# Tuning an antibody against a YbhB/YbcL family protein

The target is a bacterial YbhB/YbcL family Raf kinase inhibitor-like protein: MTISSPAFQHNQSIPPKYTCDGANINPPLTISDVPEDGKSLVLIHDDPDAPVGLWIHWLLWNIDPKTTEIPENSIPKGAVEGTTSWKRTGYGGPCPPDGQHRYFFKLYTLDTKLDLPASTEKDELETAMKDSILAKAELIGLYKRR

The starting antibody Fv, with heavy (HC) and light (LC) chains each numbered sequentially: VH: QVQLQESGPGLVKPSETLSLTCTVSGFSVSKDYWHWVRQAPGKGLEWLGVILSDGITYYNTPFTSRLTISVDTSKNQFSLKLSSVTAADTAVYYCARVDDSGQYHWGQGTLVTVSS VL: EIVLTQSPDFQSVTPKEKVTITCRASQSVEFILHWYQQKPDQSPKLLIKHADELQSGIPSRFSGSGSGTDFTLTINSLEAEDAATYYCQQAYSRPLTFGQGTKLEIK

Co-folded model of the target and the binder:
């Protein structure tokens, strides 16, 4: 299973358009080689370099496992957006206070769908996923404030 | 250089409110993230909470009903209030900023004793 | 909340020996685990960030390893100034939590 972006390469800079310095919308993402027995996808977008600890920028679950593309500024069909570290739903772009941070797009294939409300945060989501994960992939982008 | 200095009463009576202030020098309190950590005598470190530049707070679970962290930008300070204290709240209290390297820039710490 | 359990709680060690301290998390913290050194009457000092990233100004005799739930701090050829209490800390999930500490003393 692979996750990539036409907007930036793995371990390369995220264009300002997808950050707090620009339009602050999700980048386009490409998904391939999802396990055929997958029932749903989960996307967790986070920053491990944040001074306050891991910062959750975007949470999605119940993404259709046949999804091959997520266009910019869009929510995948059937997906639920969870509550981020800003205490709100929806994508929040890279906004590091100092220096260059790594921004992970973590993709998971599950053997089930999840029955969780949009108020769900990362810890509850990960607990619900624990015994259902079939595959994991990641894409890393870099960003430093301009 | 960024410097942090805790201030407040060293003795607090049980059931009262522990109130501490951290004065920040060399950096604006309106930017970055400001932590409180404590250490009971002879014990380990305990994270209490953080306030972010946009006012969002995260508190450690045991403290969610008793702890308030706030910022005073006019004095370049942030503060801690811990209500309904008991002897278990006796500790050295540190204020801290965590930089991009993950290093805590700690204050000197201040001992607060909860005693009748 | 993620509980971090260190081992040992205390160790008396001879200079020049290799010291290993372990930290076990109650659930995965991926790589987001840090190691601190605290000397008496001092604030803690970061040694290792993200399991294995040695911080600037820290002697190369310190190293870290591990991922997921099991982590190790190693001091290769202990020096007298390394007598301190060592803490692991996770920043994967809020609340941020510390291990209970490992005290090293020189024989």
């Amino acid at each position: 299973m692979t996750i990539s972006s036409p907007a930036f390469q793995h371990n390369q800079s995220i264009p300002p358009k997808y950050t707090c310095d620009g339009a602050n919308i999700n980048p386009p993402l490409t998904i391939s080689d999802v396990p055929e027995d997958g029932k749903s996808l989960v996307l967790i977008h986070d920053d491990p370099d944040a001074p306050v600890g891991l910062w959750i920028h975007w949470l999605l679950w119940n993404i259709d496992p046949k999804t091959t593309e997520i266009p910019e500024n869009s929510i995948p069909k059937g997906a639920v957006e969870g509550t981020t570290s800003w205490k709100r739903t929806g994508y929040g772009g890279p906004c590091p206070p100092d220096g260059q941070h790594r921004y992970f797009f973590k993709l998971y294939t599950l053997d089930t769908k999840l029955d969780l409300p949009a108020s769900t945060e990362k810890d509850e989501l990960e607990t619900a996923m624990k015994d259902s994960i079939l595959a994991k992939a990641e894409l890393i982008g870099l960003y430093k404030r301009r | 250089q960024v410097q942090l200095q805790e201030s407040g009463p060293g003795l607090v009576k049980p059931s009262e409110t522990l109130s501490l202030t951290c004065t920040v020098s060399g950096f604006s309190v309106s930017k970055d993230y400001w932590h409180w950590v404590r250490q009971a005598p002879g014990k380990g470190l305990e994270w209490l909470g953080v306030i972010l530049s946009d006012g969002i707070t995260y508190y450690n679970t045991p403290f969610t009903s008793r702890l308030t962290i706030s910022v005073d930008t006019s004095k370049n300070q942030f503060s801690l209030k811990l209500s309904s204290v008991t002897a278990a709240d006796t500790a050295v209290y540190y204020c801290a900023r965590v930089d991009d390297s993950g290093q805590y820039h700690w204050g000197q710490g201040t001992l607060v004793t909860v005693s009748s | 909340e993620i509980v971090l359990t260190q081992s040992p709680d205390f160790q008396s060690v001879t200079p020049k020996e290799k010291v290993t301290i372990t930290c076990r998390a109650s659930q995965s913290v991926e790589f987001i685990l840090h190691w601190y050194q605290q000397k008496p009457d001092q604030s803690p000092k970061l040694l290792i960030k993200h399991a294995d990233e040695l911080q600037s100004g820290i002697p190369s005799r310190f190293s870290g390893s591990g991922s997921g739930t099991d982590f190790t701090l190693t001091i290769n050829s202990l020096e007298a100034e390394d007598a301190a209490t060592y803490y692991c800390q996770q920043a994967y999930s809020r609340p941020l939590t510390f291990g209970q500490g490992t005290k090293l003393e020189i024989k």

All structures here are computer models, and every effect on binding is predicted from them rather than measured.

1. Problem: HC Tyr58 rests against target Trp55, Ser85 and Lys87 and hydrogen-bonds to the Ser85 backbone. What does Y58Q do? Solution: Predicted affinity is far lower, so the start remains the working design. Gln58 touches only Trp55, and LC Arg94 loses its bond to target Ser85. This patch probably needs an aromatic ring's broad face.

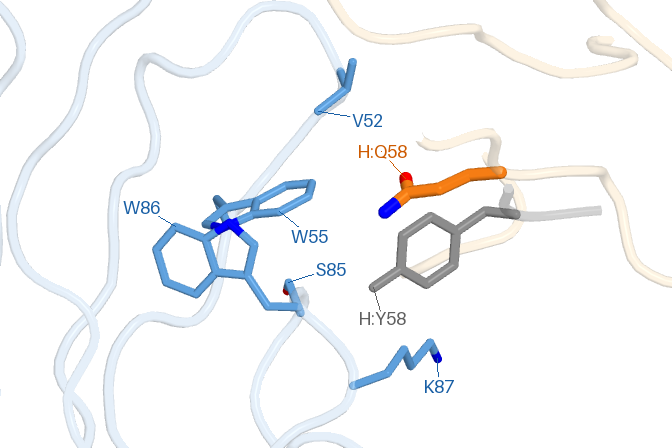
HC Y58Q near target Trp55, Ser85 and Lys87, with the old side chain gray, the new one orange and target residues blue. Only one of the repeated predictions is pictured each time, with dashes for its possible hydrogen bonds; the description keeps to bonds found in a majority of the models.

2. Problem: In CDR-H2, HC Ile56 contacts target Trp86, beside the patch under HC Tyr58. How does I56M/Y58F fare? Solution: It ranks higher and becomes the working design. Met56 keeps the Trp86 contact, while Phe58 lies against target Trp55 without bonding to Ser85. The hydroxyl seems dispensable, though neither swap can take sole credit.

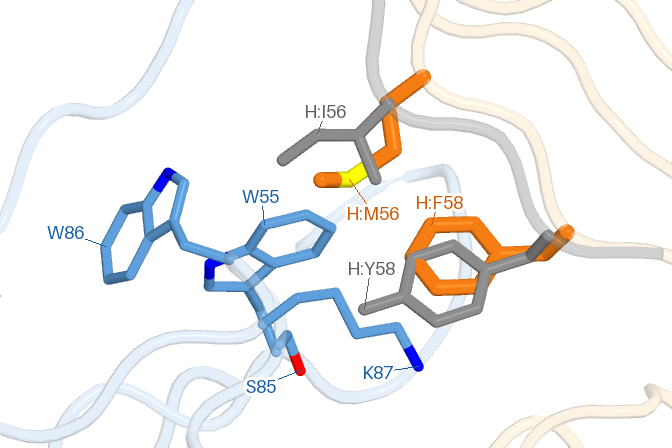
HC I56M/Y58F beside target Trp55, Ser85, Trp86 and Lys87.

3. Problem: LC Leu96 in CDR-L3 only grazes target Val52 and Gly53. Does L96M matter? Solution: It is predicted to be harmless but no help, and Leu96 stays. Methionine makes firmer contact with Val52, apparently too little to count.

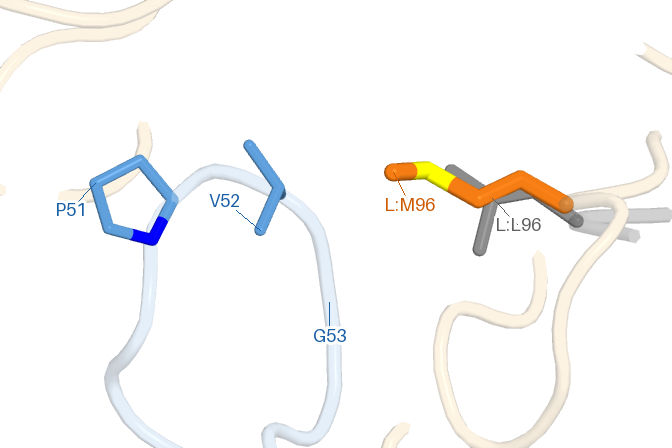
LC L96M near target Pro51, Val52 and Gly53.

4. Problem: HC Met56 leans on target Trp86. What happens with M56V? Solution: The candidate scores below the working design and is dropped. Valine has no stable target contact, probably because it lacks the reach of methionine or isoleucine.

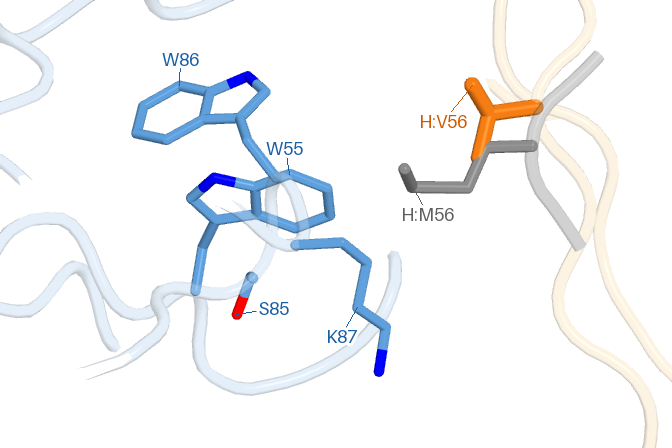
HC M56V near target Trp55 and Trp86.

5. Problem: LC Phe31 sits against target Pro48 and Phe104, while LC His50 touches target Asp49 and hydrogen-bonds to Arg102 and the Pro48 backbone. What comes of F31Y/H50Q? Solution: The pair ranks far lower. Tyr31 merely brushes Arg102, Gln50 has no lasting contact, and LC Tyr92 loses part of its hold on the target's helix. The light chain seems to shift, and either swap could be responsible.

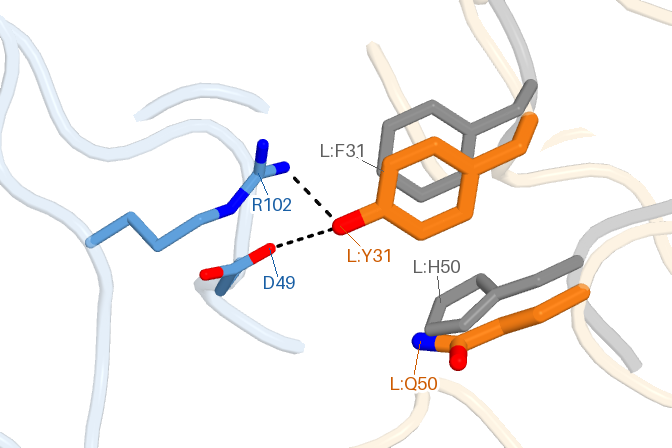
LC F31Y/H50Q near target Asp49 and Arg102, with the old binder overlaid on the new pose.

6. Problem: HC Leu52 meets target Val52 and Trp55, and LC Phe31 meets target Pro48 and Phe104. What about HC L52Y/LC F31L? Solution: Predicted affinity is much lower. The modelled pose is too uncertain for contacts to explain why.

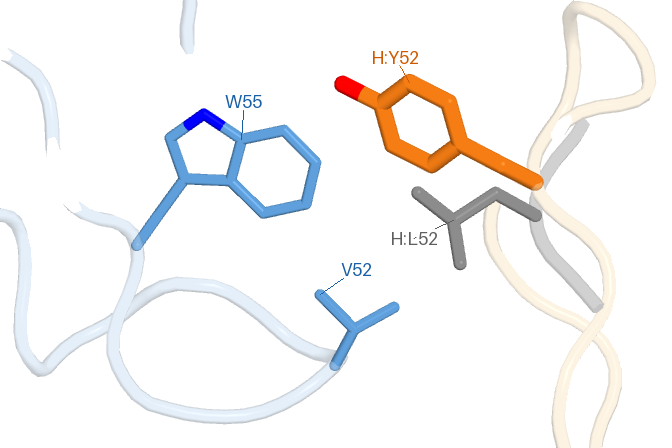
HC L52Y beside target Val52 and Trp55.

7. Problem: LC Ser93 hydrogen-bonds to target Asp123, and LC Arg94 to target Ser85 and the Val52 and Leu54 backbones. How does S93K/R94H compare? Solution: It scores far below the working design. Lys93 forms a salt bridge with Asp123, and LC Glu30 gains one with target Lys122. However, His94 bonds only to Val52, and LC Tyr92 loses its backbone bond to Lys122. The new charge pairs apparently cannot replace the lost hydrogen bonds.

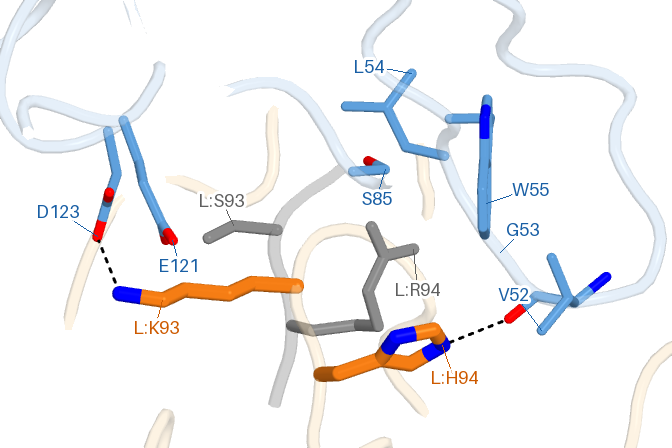
LC S93K/R94H among target Val52, Leu54, Ser85 and Asp123.

8. Problem: HC Leu52 contacts target Val52 and Trp55, while HC Asp100 lies against the like-charged target Asp98. What does L52R/D100R bring? Solution: It is predicted to be very harmful. Arg100 still touches Asp98, without a salt bridge, and Arg52 trades Val52 for target Trp86. Putting charge in a hydrophobic patch may cost more than removing the repulsion saves.

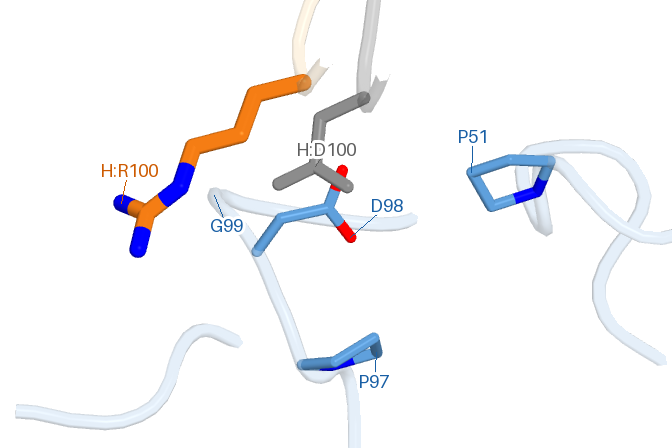
HC D100R near target Pro97, Asp98 and Gly99.

9. Problem: HC Val98 in CDR-H3 touches target Pro51. Where does V98N land? Solution: Predicted affinity is higher, and the swap joins the working design. Asn98 keeps the Pro51 contact, and LC Arg94 now rests on target Trp55. Asparagine forms no hydrogen bond to the target, so the benefit may be indirect.

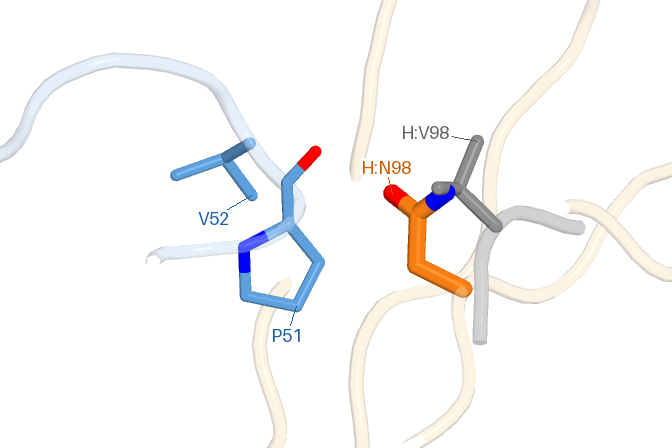
HC V98N beside target Pro51 and Val52.

10. Problem: HC Tyr33 covers target Pro51, Val52 and Pro97, and HC Asp100 contacts target Asp98 and Gly99. What follows from Y33H/D100N? Solution: This candidate ranks lower and is set aside. His33 loses Pro97 and Asn100 loses Gly99, although LC Phe31 gains target Arg102. The smaller ring may cover the prolines less well, but its effect is not isolated.

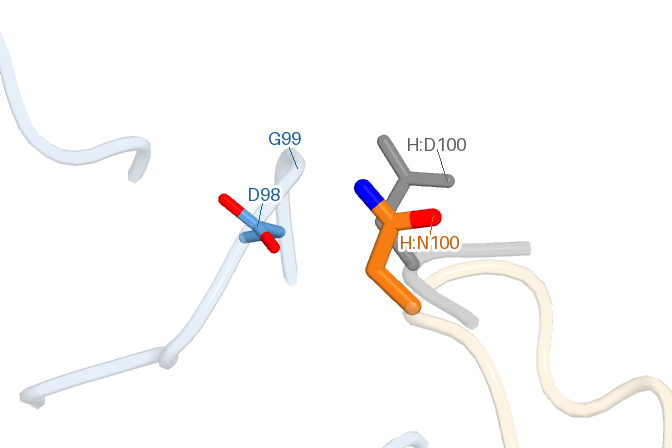
HC D100N next to target Asp98 and Gly99.

11. Problem: LC Glu53 in CDR-L2 forms a salt bridge with target Arg102. What does E53D change? Solution: The candidate scores about level, so Glu53 stays. The shorter aspartate loses the bridge, which suggests that it contributes little.

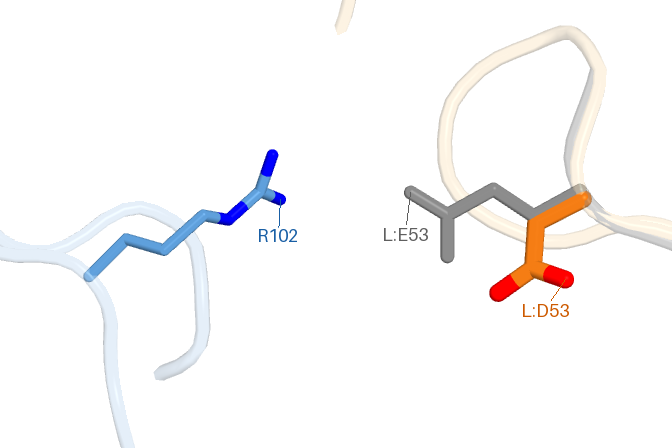
LC E53D near target Arg102.

12. Problem: LC His50, also in CDR-L2, touches target Asp49 and bonds to Arg102 and the Pro48 backbone. How does H50W do? Solution: The swap is predicted to be harmful. Tryptophan retains the Asp49 contact but makes no hydrogen bonds to the target. Histidine's compact ring, able to both donate and accept them, probably suits this polar spot better.

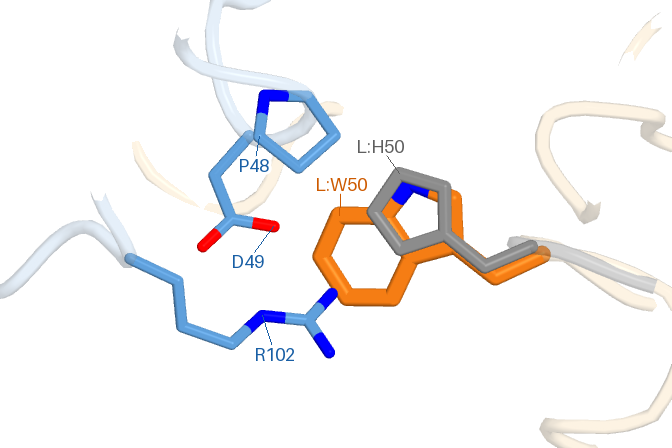
LC H50W beside target Pro48, Asp49 and Arg102.

13. Problem: HC His35 in CDR-H1 skims target Pro51 and Val52. What is the effect of H35K? Solution: Predicted affinity is about unchanged, and His35 is kept. Lysine finds no stable target partner, and HC Tyr33, Leu52 and Met56 all lose some packing. The contacts do not explain why this is tolerated.

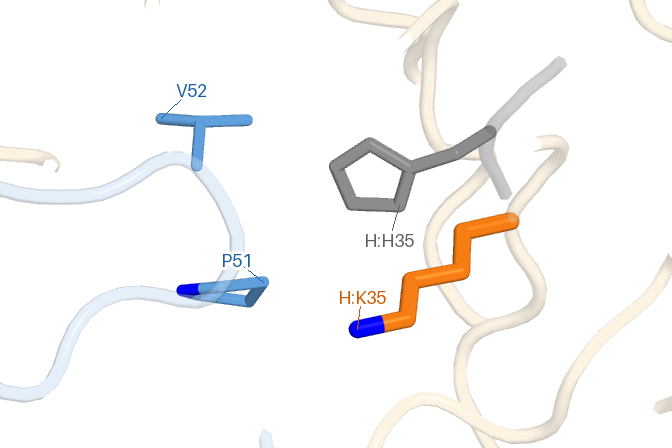
HC H35K near target Pro51 and Val52.

14. Problem: LC Phe31 in CDR-L1 lies against target Pro48 and Phe104. What does F31T do? Solution: It ranks far below the working design. Threonine holds neither contact, suggesting that a small polar side chain cannot span this nonpolar surface.

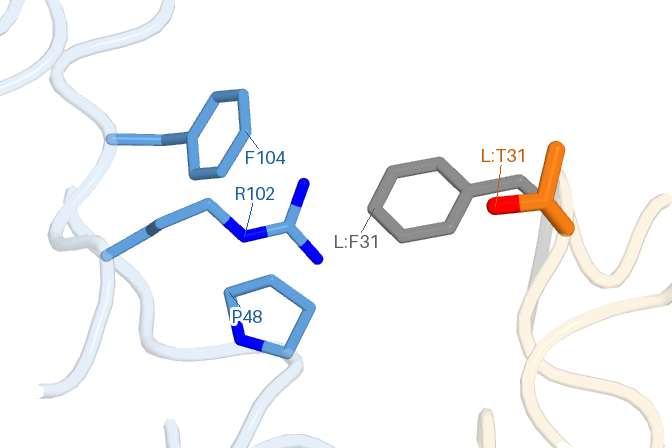
LC F31T near target Pro48, Arg102 and Phe104.

15. Problem: HC Phe58 touches target Trp55 and Lys87, and LC Ala91 shares a backbone hydrogen bond with target Leu54. How about HC F58Y/LC A91S? Solution: Predicted affinity is lower. Tyr58 regains its bond to target Ser85 and Ser91 keeps the backbone link, but LC Arg94 loses its bond to target Val52. That loss may outweigh the gain, though it cannot be assigned to either swap.

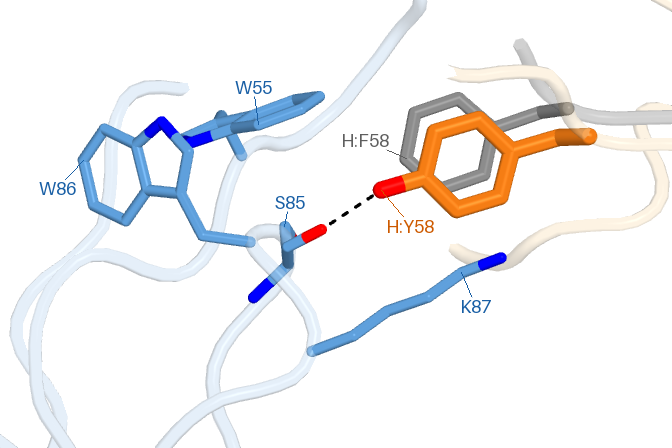
HC F58Y beside target Trp55, Ser85 and Lys87.

16. Problem: HC Gly102 in CDR-H3 has no consistent target contact. What happens with G102I? Solution: It is predicted to be helpful and enters the working design. Isoleucine settles against target Asp49 and Pro51, probably filling empty space. HC Asp100 gains a hydrogen bond to target His101, LC Arg94 gains one to the target's Gly53 backbone, and HC Asp32 no longer sits close to the like-charged target Asp98.

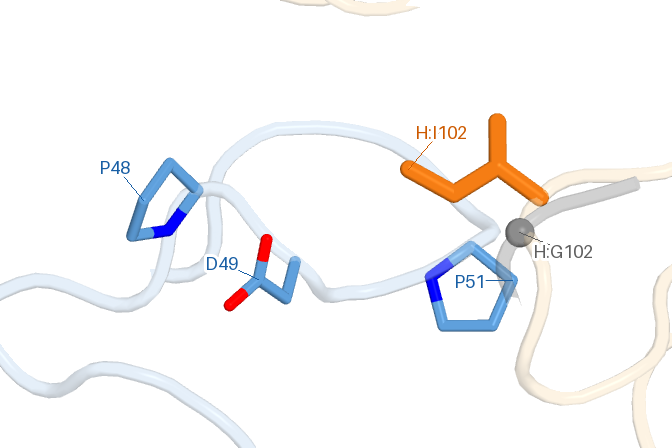
HC G102I near target Pro48, Asp49 and Pro51.

17. Problem: LC Tyr92 touches target Leu54 and Glu126, hydrogen-bonding to Glu126 and, through its own backbone, to target Lys122. How does Y92F fare? Solution: It scores far below the working design. Phe92 only grazes Leu54, while LC Phe31 and His50 lose packing as well. The hydroxyl likely helps seat the whole light chain.

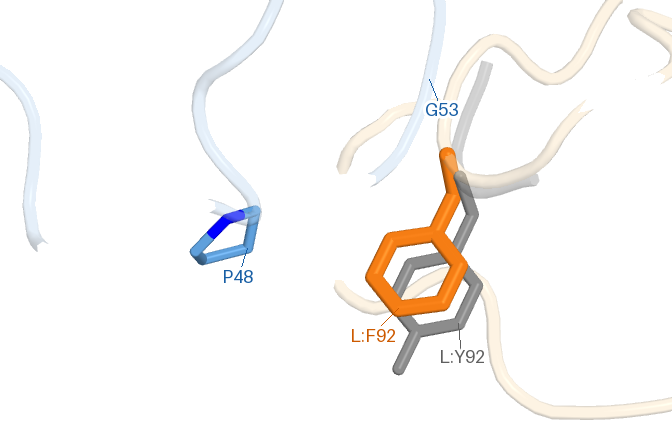
LC Y92F near target Pro48 and Gly53, with the old binder overlaid on the new pose.

The best design carries HC I56M/Y58F/V98N/G102I and an unchanged LC. It ranks far above the start, with a confidently modelled interface.

Its sequence: VH: QVQLQESGPGLVKPSETLSLTCTVSGFSVSKDYWHWVRQAPGKGLEWLGVILSDGMTFYNTPFTSRLTISVDTSKNQFSLKLSSVTAADTAVYYCARNDDSIQYHWGQGTLVTVSS VL: EIVLTQSPDFQSVTPKEKVTITCRASQSVEFILHWYQQKPDQSPKLLIKHADELQSGIPSRFSGSGSGTDFTLTINSLEAEDAATYYCQQAYSRPLTFGQGTKLEIK

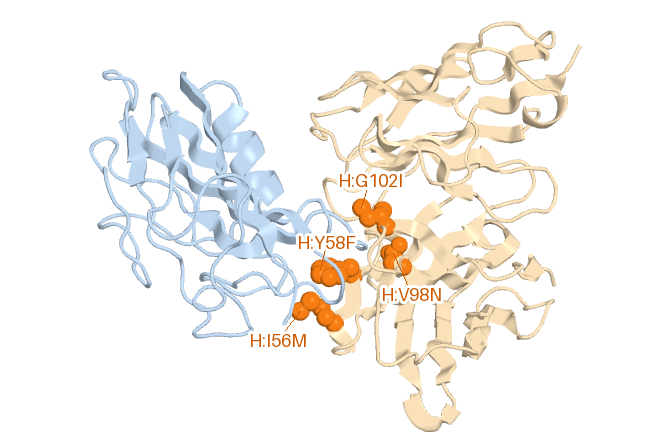
The final complex, with the target pale blue, the binder pale orange and side chains that differ from the start as orange spheres.

## What this target wants from a binder

The predictions favor a binder that surrounds the target's Pro48 to Trp55 stretch with both chains. On the light chain, that means Phe31 against target Pro48 and Phe104, and a compact hydrogen-bonding His50. LC Tyr92 needs its hydroxyl for target Glu126. LC Arg94 bonds along the target loop's backbone and looks worth keeping, although it was only changed as part of a pair.

On the heavy chain, the predictions favor an aromatic ring at 58 for target Trp55, a long nonpolar side chain at 56 for target Trp86, and Asn98 and Ile102 against target Pro51. Paired swaps also suggest keeping HC Tyr33 and Leu52 on this largely hydrophobic surface.

The models disfavor shortening side chains that reach the target's aromatic residues, or giving up the light chain's central hydrogen bonds for bulk or charge pairs. The swaps tried at LC 53, LC 96 and HC 35 make little predicted difference. Each hydroxyl deserves its own judgment: tyrosine to phenylalanine is part of a predicted gain at HC 58, yet causes a large predicted loss at LC 92.